The target is a DUF2505 domain-containing protein from Arsenicicoccus.

Target sequence: MVSWPRRGRPRPTPTLTRPDVERLGLARQDRVLAVLEAPSSDLRLVITQHQLVLLPDVGTPVARPWHLVDRGAWSREDDALTVTWVDGSAAWRFALPEPDATALAALRERVQASVITHHDVKVHGGRGSVRVVVRNDLATREVLVQTLYGQGVVAGDPAVERAVASATAELRDAVGLPPQD

Starting minibinder: MRELPEEFWEALEDLIEDNSAAWVEEDGTDYDFTAEGFRPLMEEYGLTEEELKEYIREYYRRKKR

A model of the two together, with the target as the first chain:
Amino acid sequence: MVSWPRRGRPRPTPTLTRPDVERLGLARQDRVLAVLEAPSSDLRLVITQHQLVLLPDVGTPVARPWHLVDRGAWSREDDALTVTWVDGSAAWRFALPEPDATALAALRERVQASVITHHDVKVHGGRGSVRVVVRNDLATREVLVQTLYGQGVVAGDPAVERAVASATAELRDAVGLPPQD
Amino acid sequence: MRELPEEFWEALEDLIEDNSAAWVEEDGTDYDFTAEGFRPLMEEYGLTEEELKEYIREYYRRKKR
Repeated sequence: MVSWPRRGRPRPTPTLTRPDVERLGLARQDRVLAVLEAPSSDLRLVITQHQLVLLPDVGTPVARPWHLVDRGAWSREDDALTVTWVDGSAAWRFALPEPDATALAALRERVQASVITHHDVKVHGGRGSVRVVVRNDLATREVLVQTLYGQGVVAGDPAVERAVASATAELRDAVGLPPQD
Repeated sequence: MRELPEEFWEALEDLIEDNSAAWVEEDGTDYDFTAEGFRPLMEEYGLTEEELKEYIREYYRRKKR
């Protein structure tokens, strides 16, 4: 076996082959930062600069931009990752046995990088909360505003929506976005 | 771990939500327990940081049931 020089073309990681990278179909300016193995689900979780990707052993990858992540939650007790989404999509849950700590750190960093700021608003007389979040689309650099309704909050309640609209206007002004309408 | 009343669990949930970032360690290792958000709860119920971490882990276990 011949040992390659330290400088020169980087070798592929042992977790992704060149065909795997081709299946990802990454944009030119995107790149893989880390990979988490989820063998009981027959997939790998691929952390890229711009998105989180499910790469199944067989089939089409599913990619979602970082700003759609509501929360990434790590359970050391269960060796499990849960990812929830701002758009109401079903949570992703994975058993990650002996996960690479550097890959978990990359996942954490990418989720946090998409969050610029937030403002919480109490509704229903203090029994509920809505979070207005300013996100950064890490691929396009677009700034986005999202509304996250807390448990038990009635979305579409006129008082709730007025409070959300007021908080949204304040946040947009604070971060230099133009007023809506 | 001793049994605590429902109002404790409601207060803990509020603190967890108020102090949640987009990333959560469910064993409580990411929280700064010297911060003002957690101190009043710990003082009210006579909890150390290590004890509160046990309740945080139990909170997340209950959410999975």

All structures and binding effects described here were predicted by computation, and none was measured.

## Design 1: W23E

W23, in the binder's strand, rested against target residues G72, W74, L81, L107, R108 and Q112. With W23E, the modelled interaction became far weaker, so the starting design remained the template. The variant could not be placed reliably on the target, probably because a short, charged glutamate is a poor substitute for an indole ring on a largely hydrophobic patch.

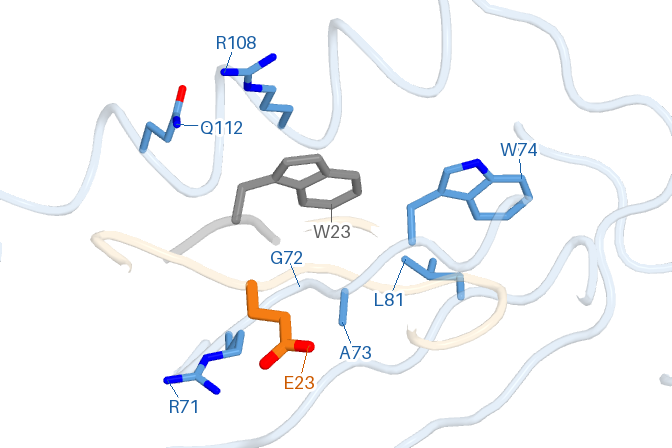
W23E laid onto the template's pose near target G72, W74, L81, R108 and Q112, with the old side chain gray, the new one orange and target residues blue. Only one of the repeated predictions is pictured each time, with dashes for its possible hydrogen bonds; the text counts only contacts that most of the models share.

## Design 2: E13H

In the binder's first helix, E13 only grazed target Q151. E13H strengthened the modelled interaction and became part of the template. The histidine made equally little contact with Q151, but binder A22 now packed against target V111 and Q112, and binder W23 reached target L104. The benefit may therefore have come indirectly, through closer seating of those residues.

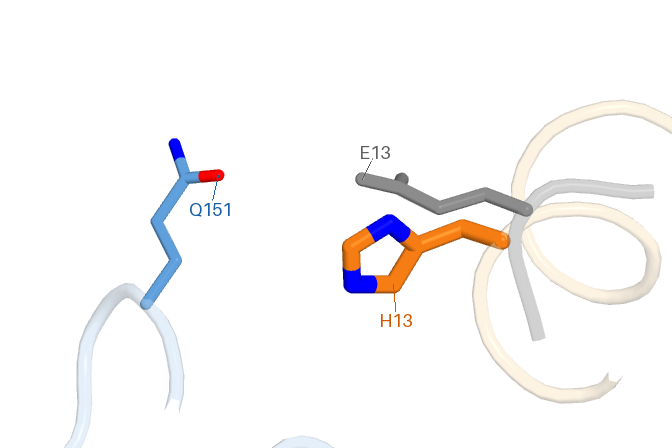
E13H beside target Q151.

## Design 3: D14G

The neighboring helix residue, D14, had no lasting contact with the target. D14G left the predicted strength essentially unchanged and was not kept. The glycine just brushed target K122, and the aspartate apparently had contributed little.

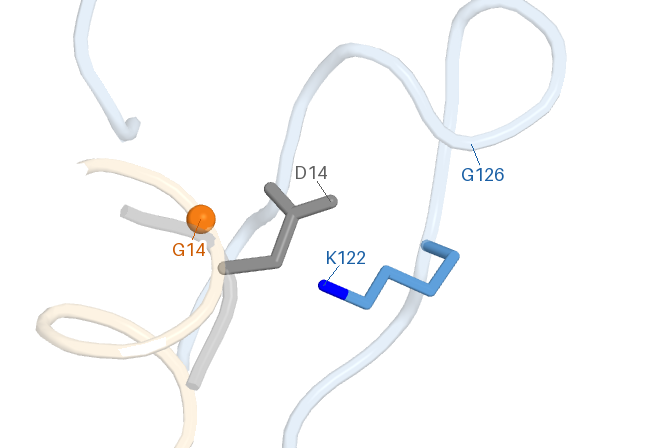
D14G with target K122 and G126.

## Design 4: K64Y

K64, in the binder's third helix, formed a salt bridge with target D78. Introducing K64Y made the modelled interaction much weaker, and no dependable binding arrangement emerged. Tyrosine has no positive charge to offer the aspartate, so loss of the ion pair was a likely cause.

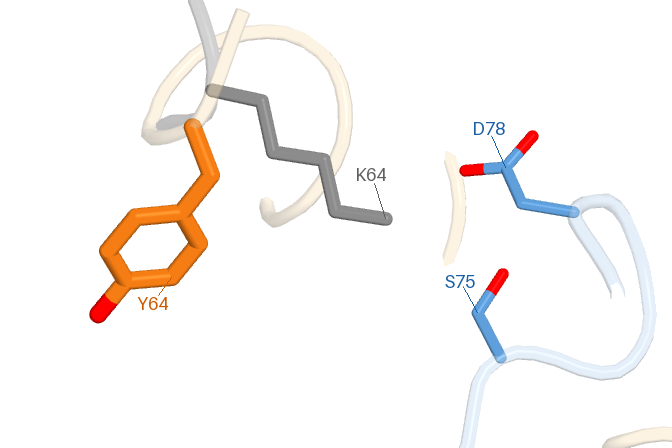
K64Y overlaid on the template's pose, with target S75 and D78.

## Design 5: A21Q

A21 sat in the loop leading into the binder's strand, in faint contact with target R71 and Q112. The modelled interaction weakened sharply with A21Q. The binder's position became uncertain, perhaps because the loop ran too close to the target to accommodate a longer side chain.

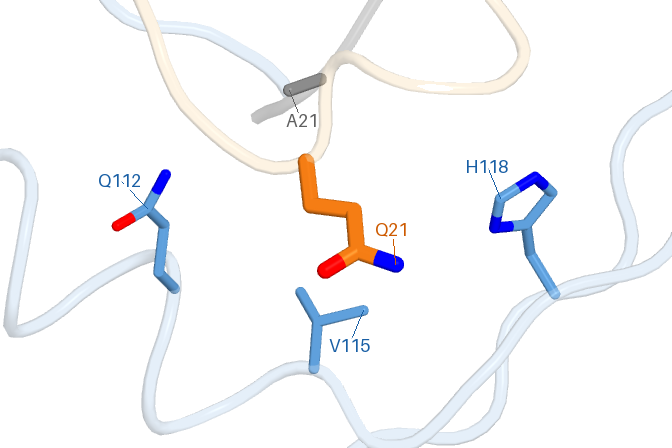
A21Q with target Q112, V115 and H118.

## Design 6: A21G

A21G removed the methyl group from the same alanine, which lay at the edge of target R71 and Q112. The result was a stronger modelled interaction, and the mutation joined E13H in the template. G21 made a backbone hydrogen bond to target R71. Glycine's small size and freer backbone may have let the loop settle closer, which would also fit the result with glutamine.

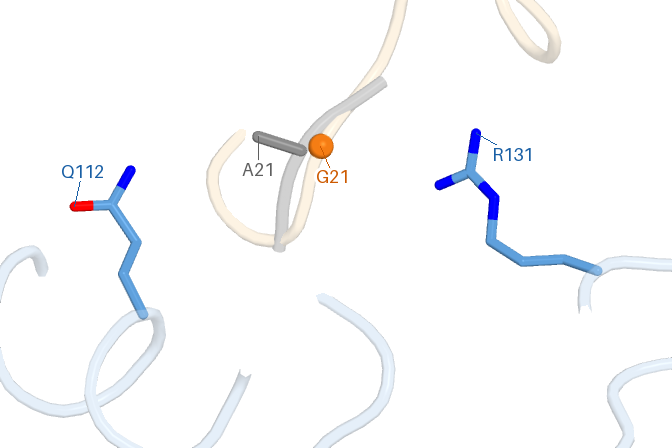
A21G with target Q112 and R131.

## Design 7: R61K

R61, in the binder's third helix, was paired with target E77 in a salt bridge. After R61K, the modelled interaction was about as strong as before, and the template retained arginine. Lysine formed the same bridge, suggesting that the positive charge mattered more than the shape of the group carrying it.

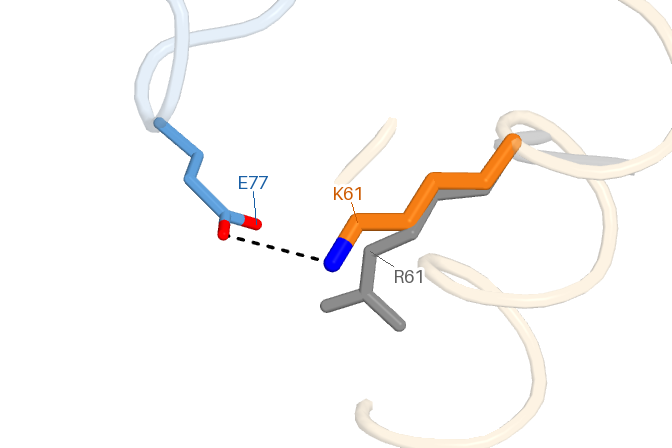
R61K beside target E77.

## Design 8: E25L

In the template, strand residue E25 lay against target W74 and formed a salt bridge with target R76. E25L greatly weakened the modelled interaction, leaving no trustworthy picture of the complex. Leucine could in principle cover a tryptophan ring, but it cannot pair with arginine, and this spot may have needed the negative charge.

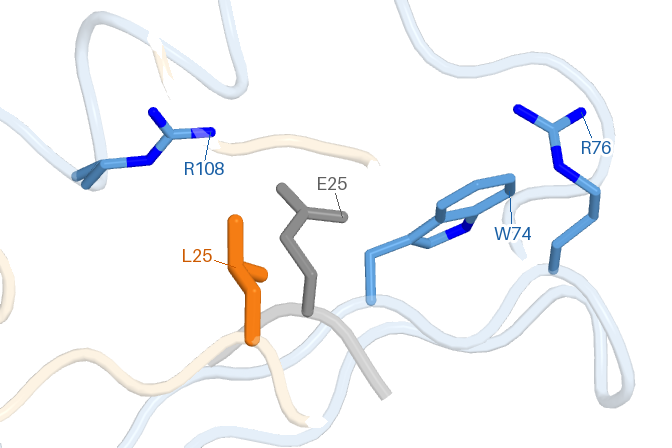
E25L with target W74, R76 and R108.

## Design 9: V24W

Binder V24 made main-chain hydrogen bonds with target G72 and W74, pairing the two strands, and also packed against target A73. The modelled interaction was far weaker with V24W, and the variant found no well-defined position. A bulky indole may have kept the backbones from approaching closely enough to pair.

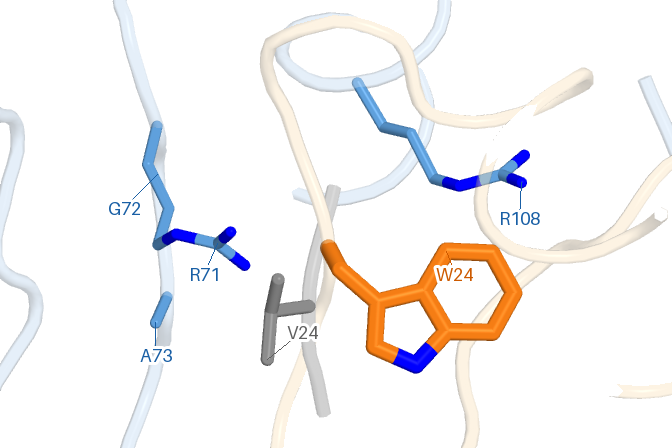
V24W with target R71, G72, A73 and R108.

## Design 10: D27W

D27, in the loop after the binder's strand, made a salt bridge with target R76. A large drop in predicted strength followed D27W, and the new contacts could not be established. Tryptophan can stack on arginine, but here that apparently did not make up for the lost charge or the added bulk.

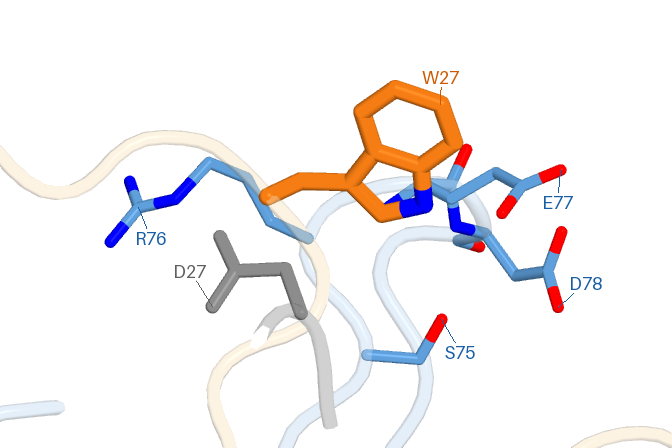
D27W placed on the template's pose, near target S75, R76, E77 and D78.

## Design 11: E25I

E25I put isoleucine in place of the binder glutamate that contacted target W74 and R76. This made the modelled interaction much weaker, with no reliable placement of the binder. Isoleucine generally suits strands, yet it fared like leucine, pointing to the missing carboxylate as the likelier problem.

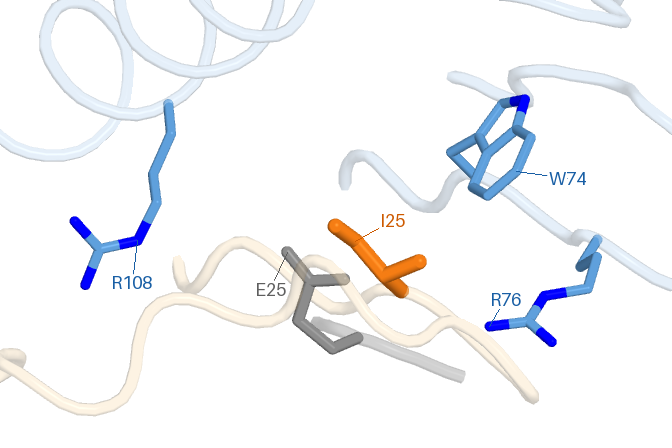
E25I with target W74, R76 and R108.

## Design 12: W23E

W23E was tried again, now alongside E13H and A21G. In this template, the binder's tryptophan touched target G72, W74, L81, L104, L107, R108, V111 and Q112. Once more the modelled interaction became far weaker, and the binding arrangement was unresolved. The changes elsewhere evidently could not compensate for removing this hydrophobic anchor.

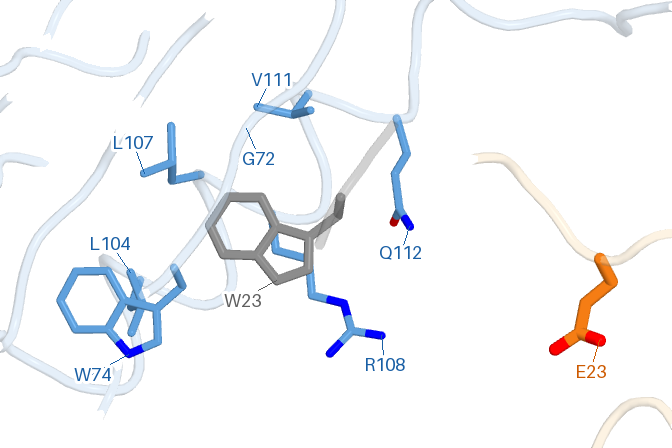
W23E laid onto the template's pose among target G72, W74, L104, L107, R108, V111 and Q112.

## Design 13: R61Y

R61Y replaced the binder arginine that paired with target E77. The modelled interaction weakened greatly, and the complex could no longer be predicted with confidence. Since lysine had been tolerated and neutral tyrosine was not, the simplest reading was that this position needed a positive charge.

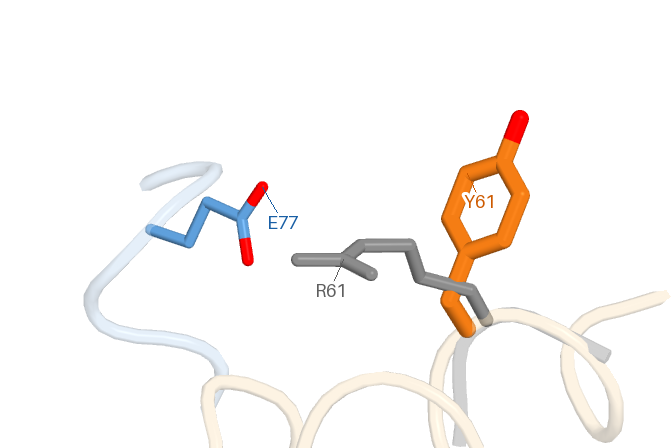
R61Y superimposed on the template's pose beside target E77.

## Design 14: V24L

V24L lengthened the binder side chain that rested on target A73, in the middle of the strand pairing. The outcome was a far weaker modelled interaction, without a clear binding position. Leucine is hydrophobic like valine but branches farther from the backbone, so shape or strand preference probably mattered here.

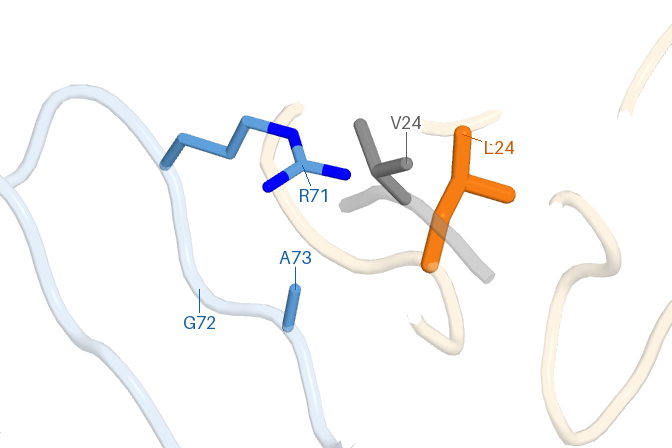
V24L with target R71, G72 and A73.

## Design 15: L15A

L15, in the binder's first helix, made no consistent contact with the target. With L15A the modelled interaction grew stronger, and the template now carried E13H, L15A and A21G. Alanine had no regular target partner either, so the contacts did not explain the gain. An effect on the binder's own fold was possible.

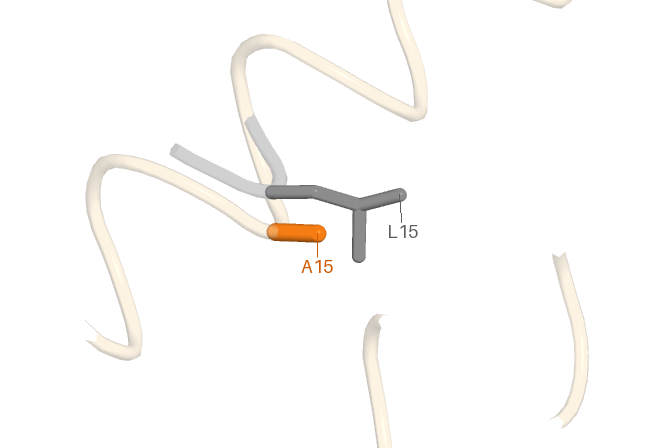
L15A, with no target residue near enough to be drawn.

## Design 16: E25S

In the updated template, binder E25 still lay against target W74, although its salt bridge with target R76 was no longer evident. E25S left the modelled interaction much weaker and the binder's placement in doubt. That bridge alone thus seemed insufficient to explain the preference for glutamate. It may have combined enough length to cover W74 with a charge suited to nearby target arginines, a combination that serine, leucine and isoleucine all lack.

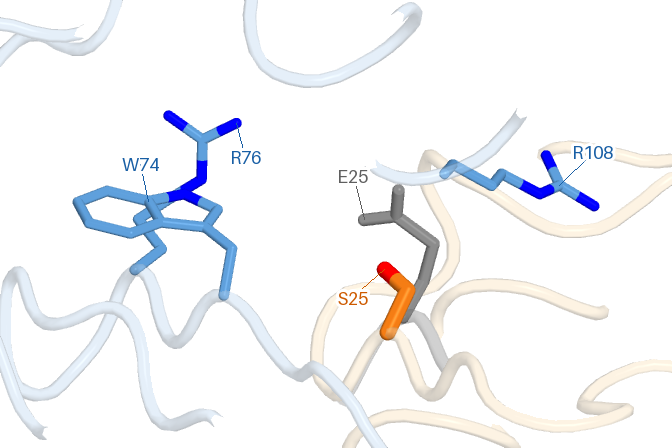
E25S with target W74, R76 and R108.

## Design 17: V24Y

V24Y introduced an aromatic ring where the binder's valine touched target A73 and hydrogen-bonded to the backbone of target G72 and W74. Predicted strength fell steeply, and no credible bound arrangement was found. Like tryptophan and leucine, tyrosine is larger than valine and lacks its branch at the beta carbon, which may have unsettled the strand pairing.

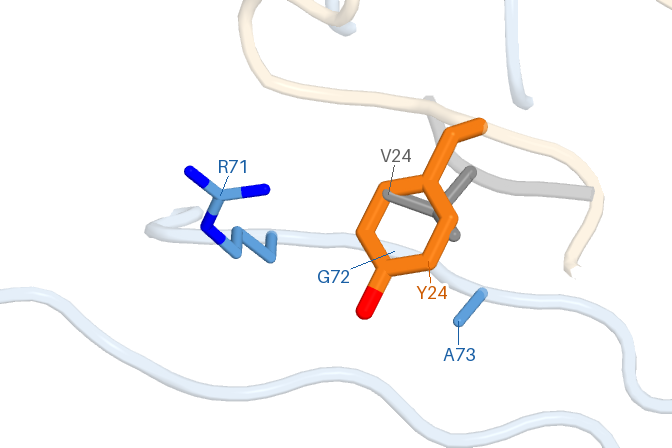
V24Y with target R71, G72 and A73.

## Design 18: V24I

V24I added one carbon to the same valine, next to target A73. The modelled interaction stayed at about the same strength, and valine remained in the template. I24 preserved the backbone hydrogen bonds with target G72 and W74 and packed against target R71 and A73, while binder H13 settled against target Q151. Isoleucine was the only beta-branched replacement tried here and the only one tolerated, suggesting that this shape supported the extended backbone.

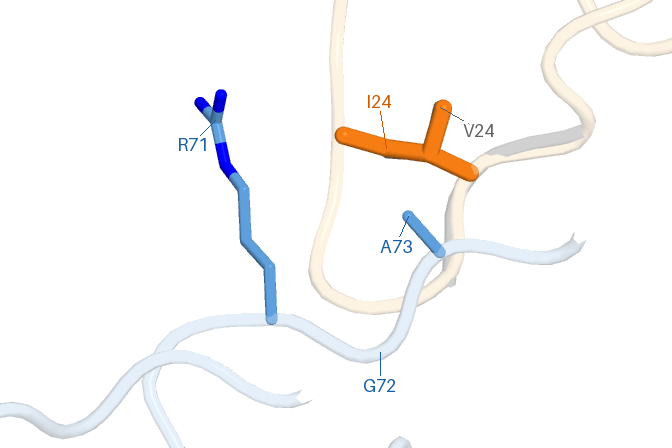
V24I with target R71, G72 and A73.

## The best design and what the target wants

Design 15, carrying E13H, L15A and A21G, was the best of the series. Its modelled interaction was far stronger than that of the starting design, and its interface was predicted with confidence.

Final sequence: MRELPEEFWEALHDAIEDNSGAWVEEDGTDYDFTAEGFRPLMEEYGLTEEELKEYIREYYRRKKR

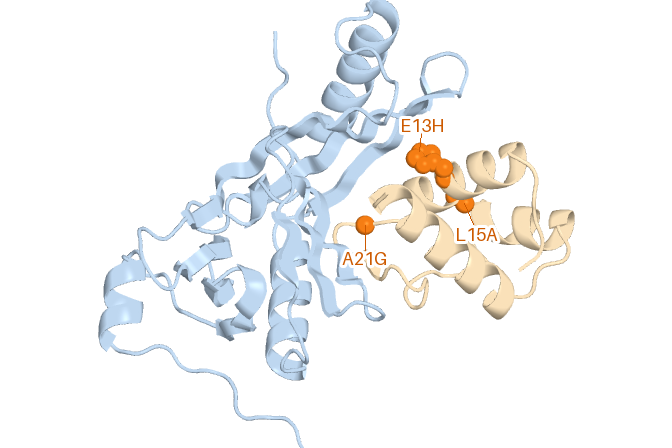
The whole final complex, with the target pale blue, the binder pale orange and the side chains that differ from the start as orange spheres.

The predictions favored a binder that paired its backbone with the target's strand, using binder A22, V24 and E26 to hydrogen-bond to target G72 and W74. Within that segment, they favored tryptophan at position 23, covering the patch formed by target W74, L81 and the helix from L104 to Q112. Position 24 did best with beta-branched valine or isoleucine, position 25 with glutamate, and position 21 with glycine, whose backbone reached target R71.

Around this core, the predictions favored complementary charges. Binder E17, D18, D27 and D30 formed salt bridges with target R71, K122, R76 and R108, respectively, although only D27 among them was tested by mutation. Target E77 and D78 were met by arginine or lysine at binder position 61 and lysine at position 64. Histidine at 13 and alanine at 15 were also favored, for reasons that their own contacts left unclear.

The changes to avoid, by these predictions, were glutamine at binder position 21, an acid in place of W23, leucine or aromatic rings at 24, and neutral replacements for the charged residues at 25, 27, 61 and 64.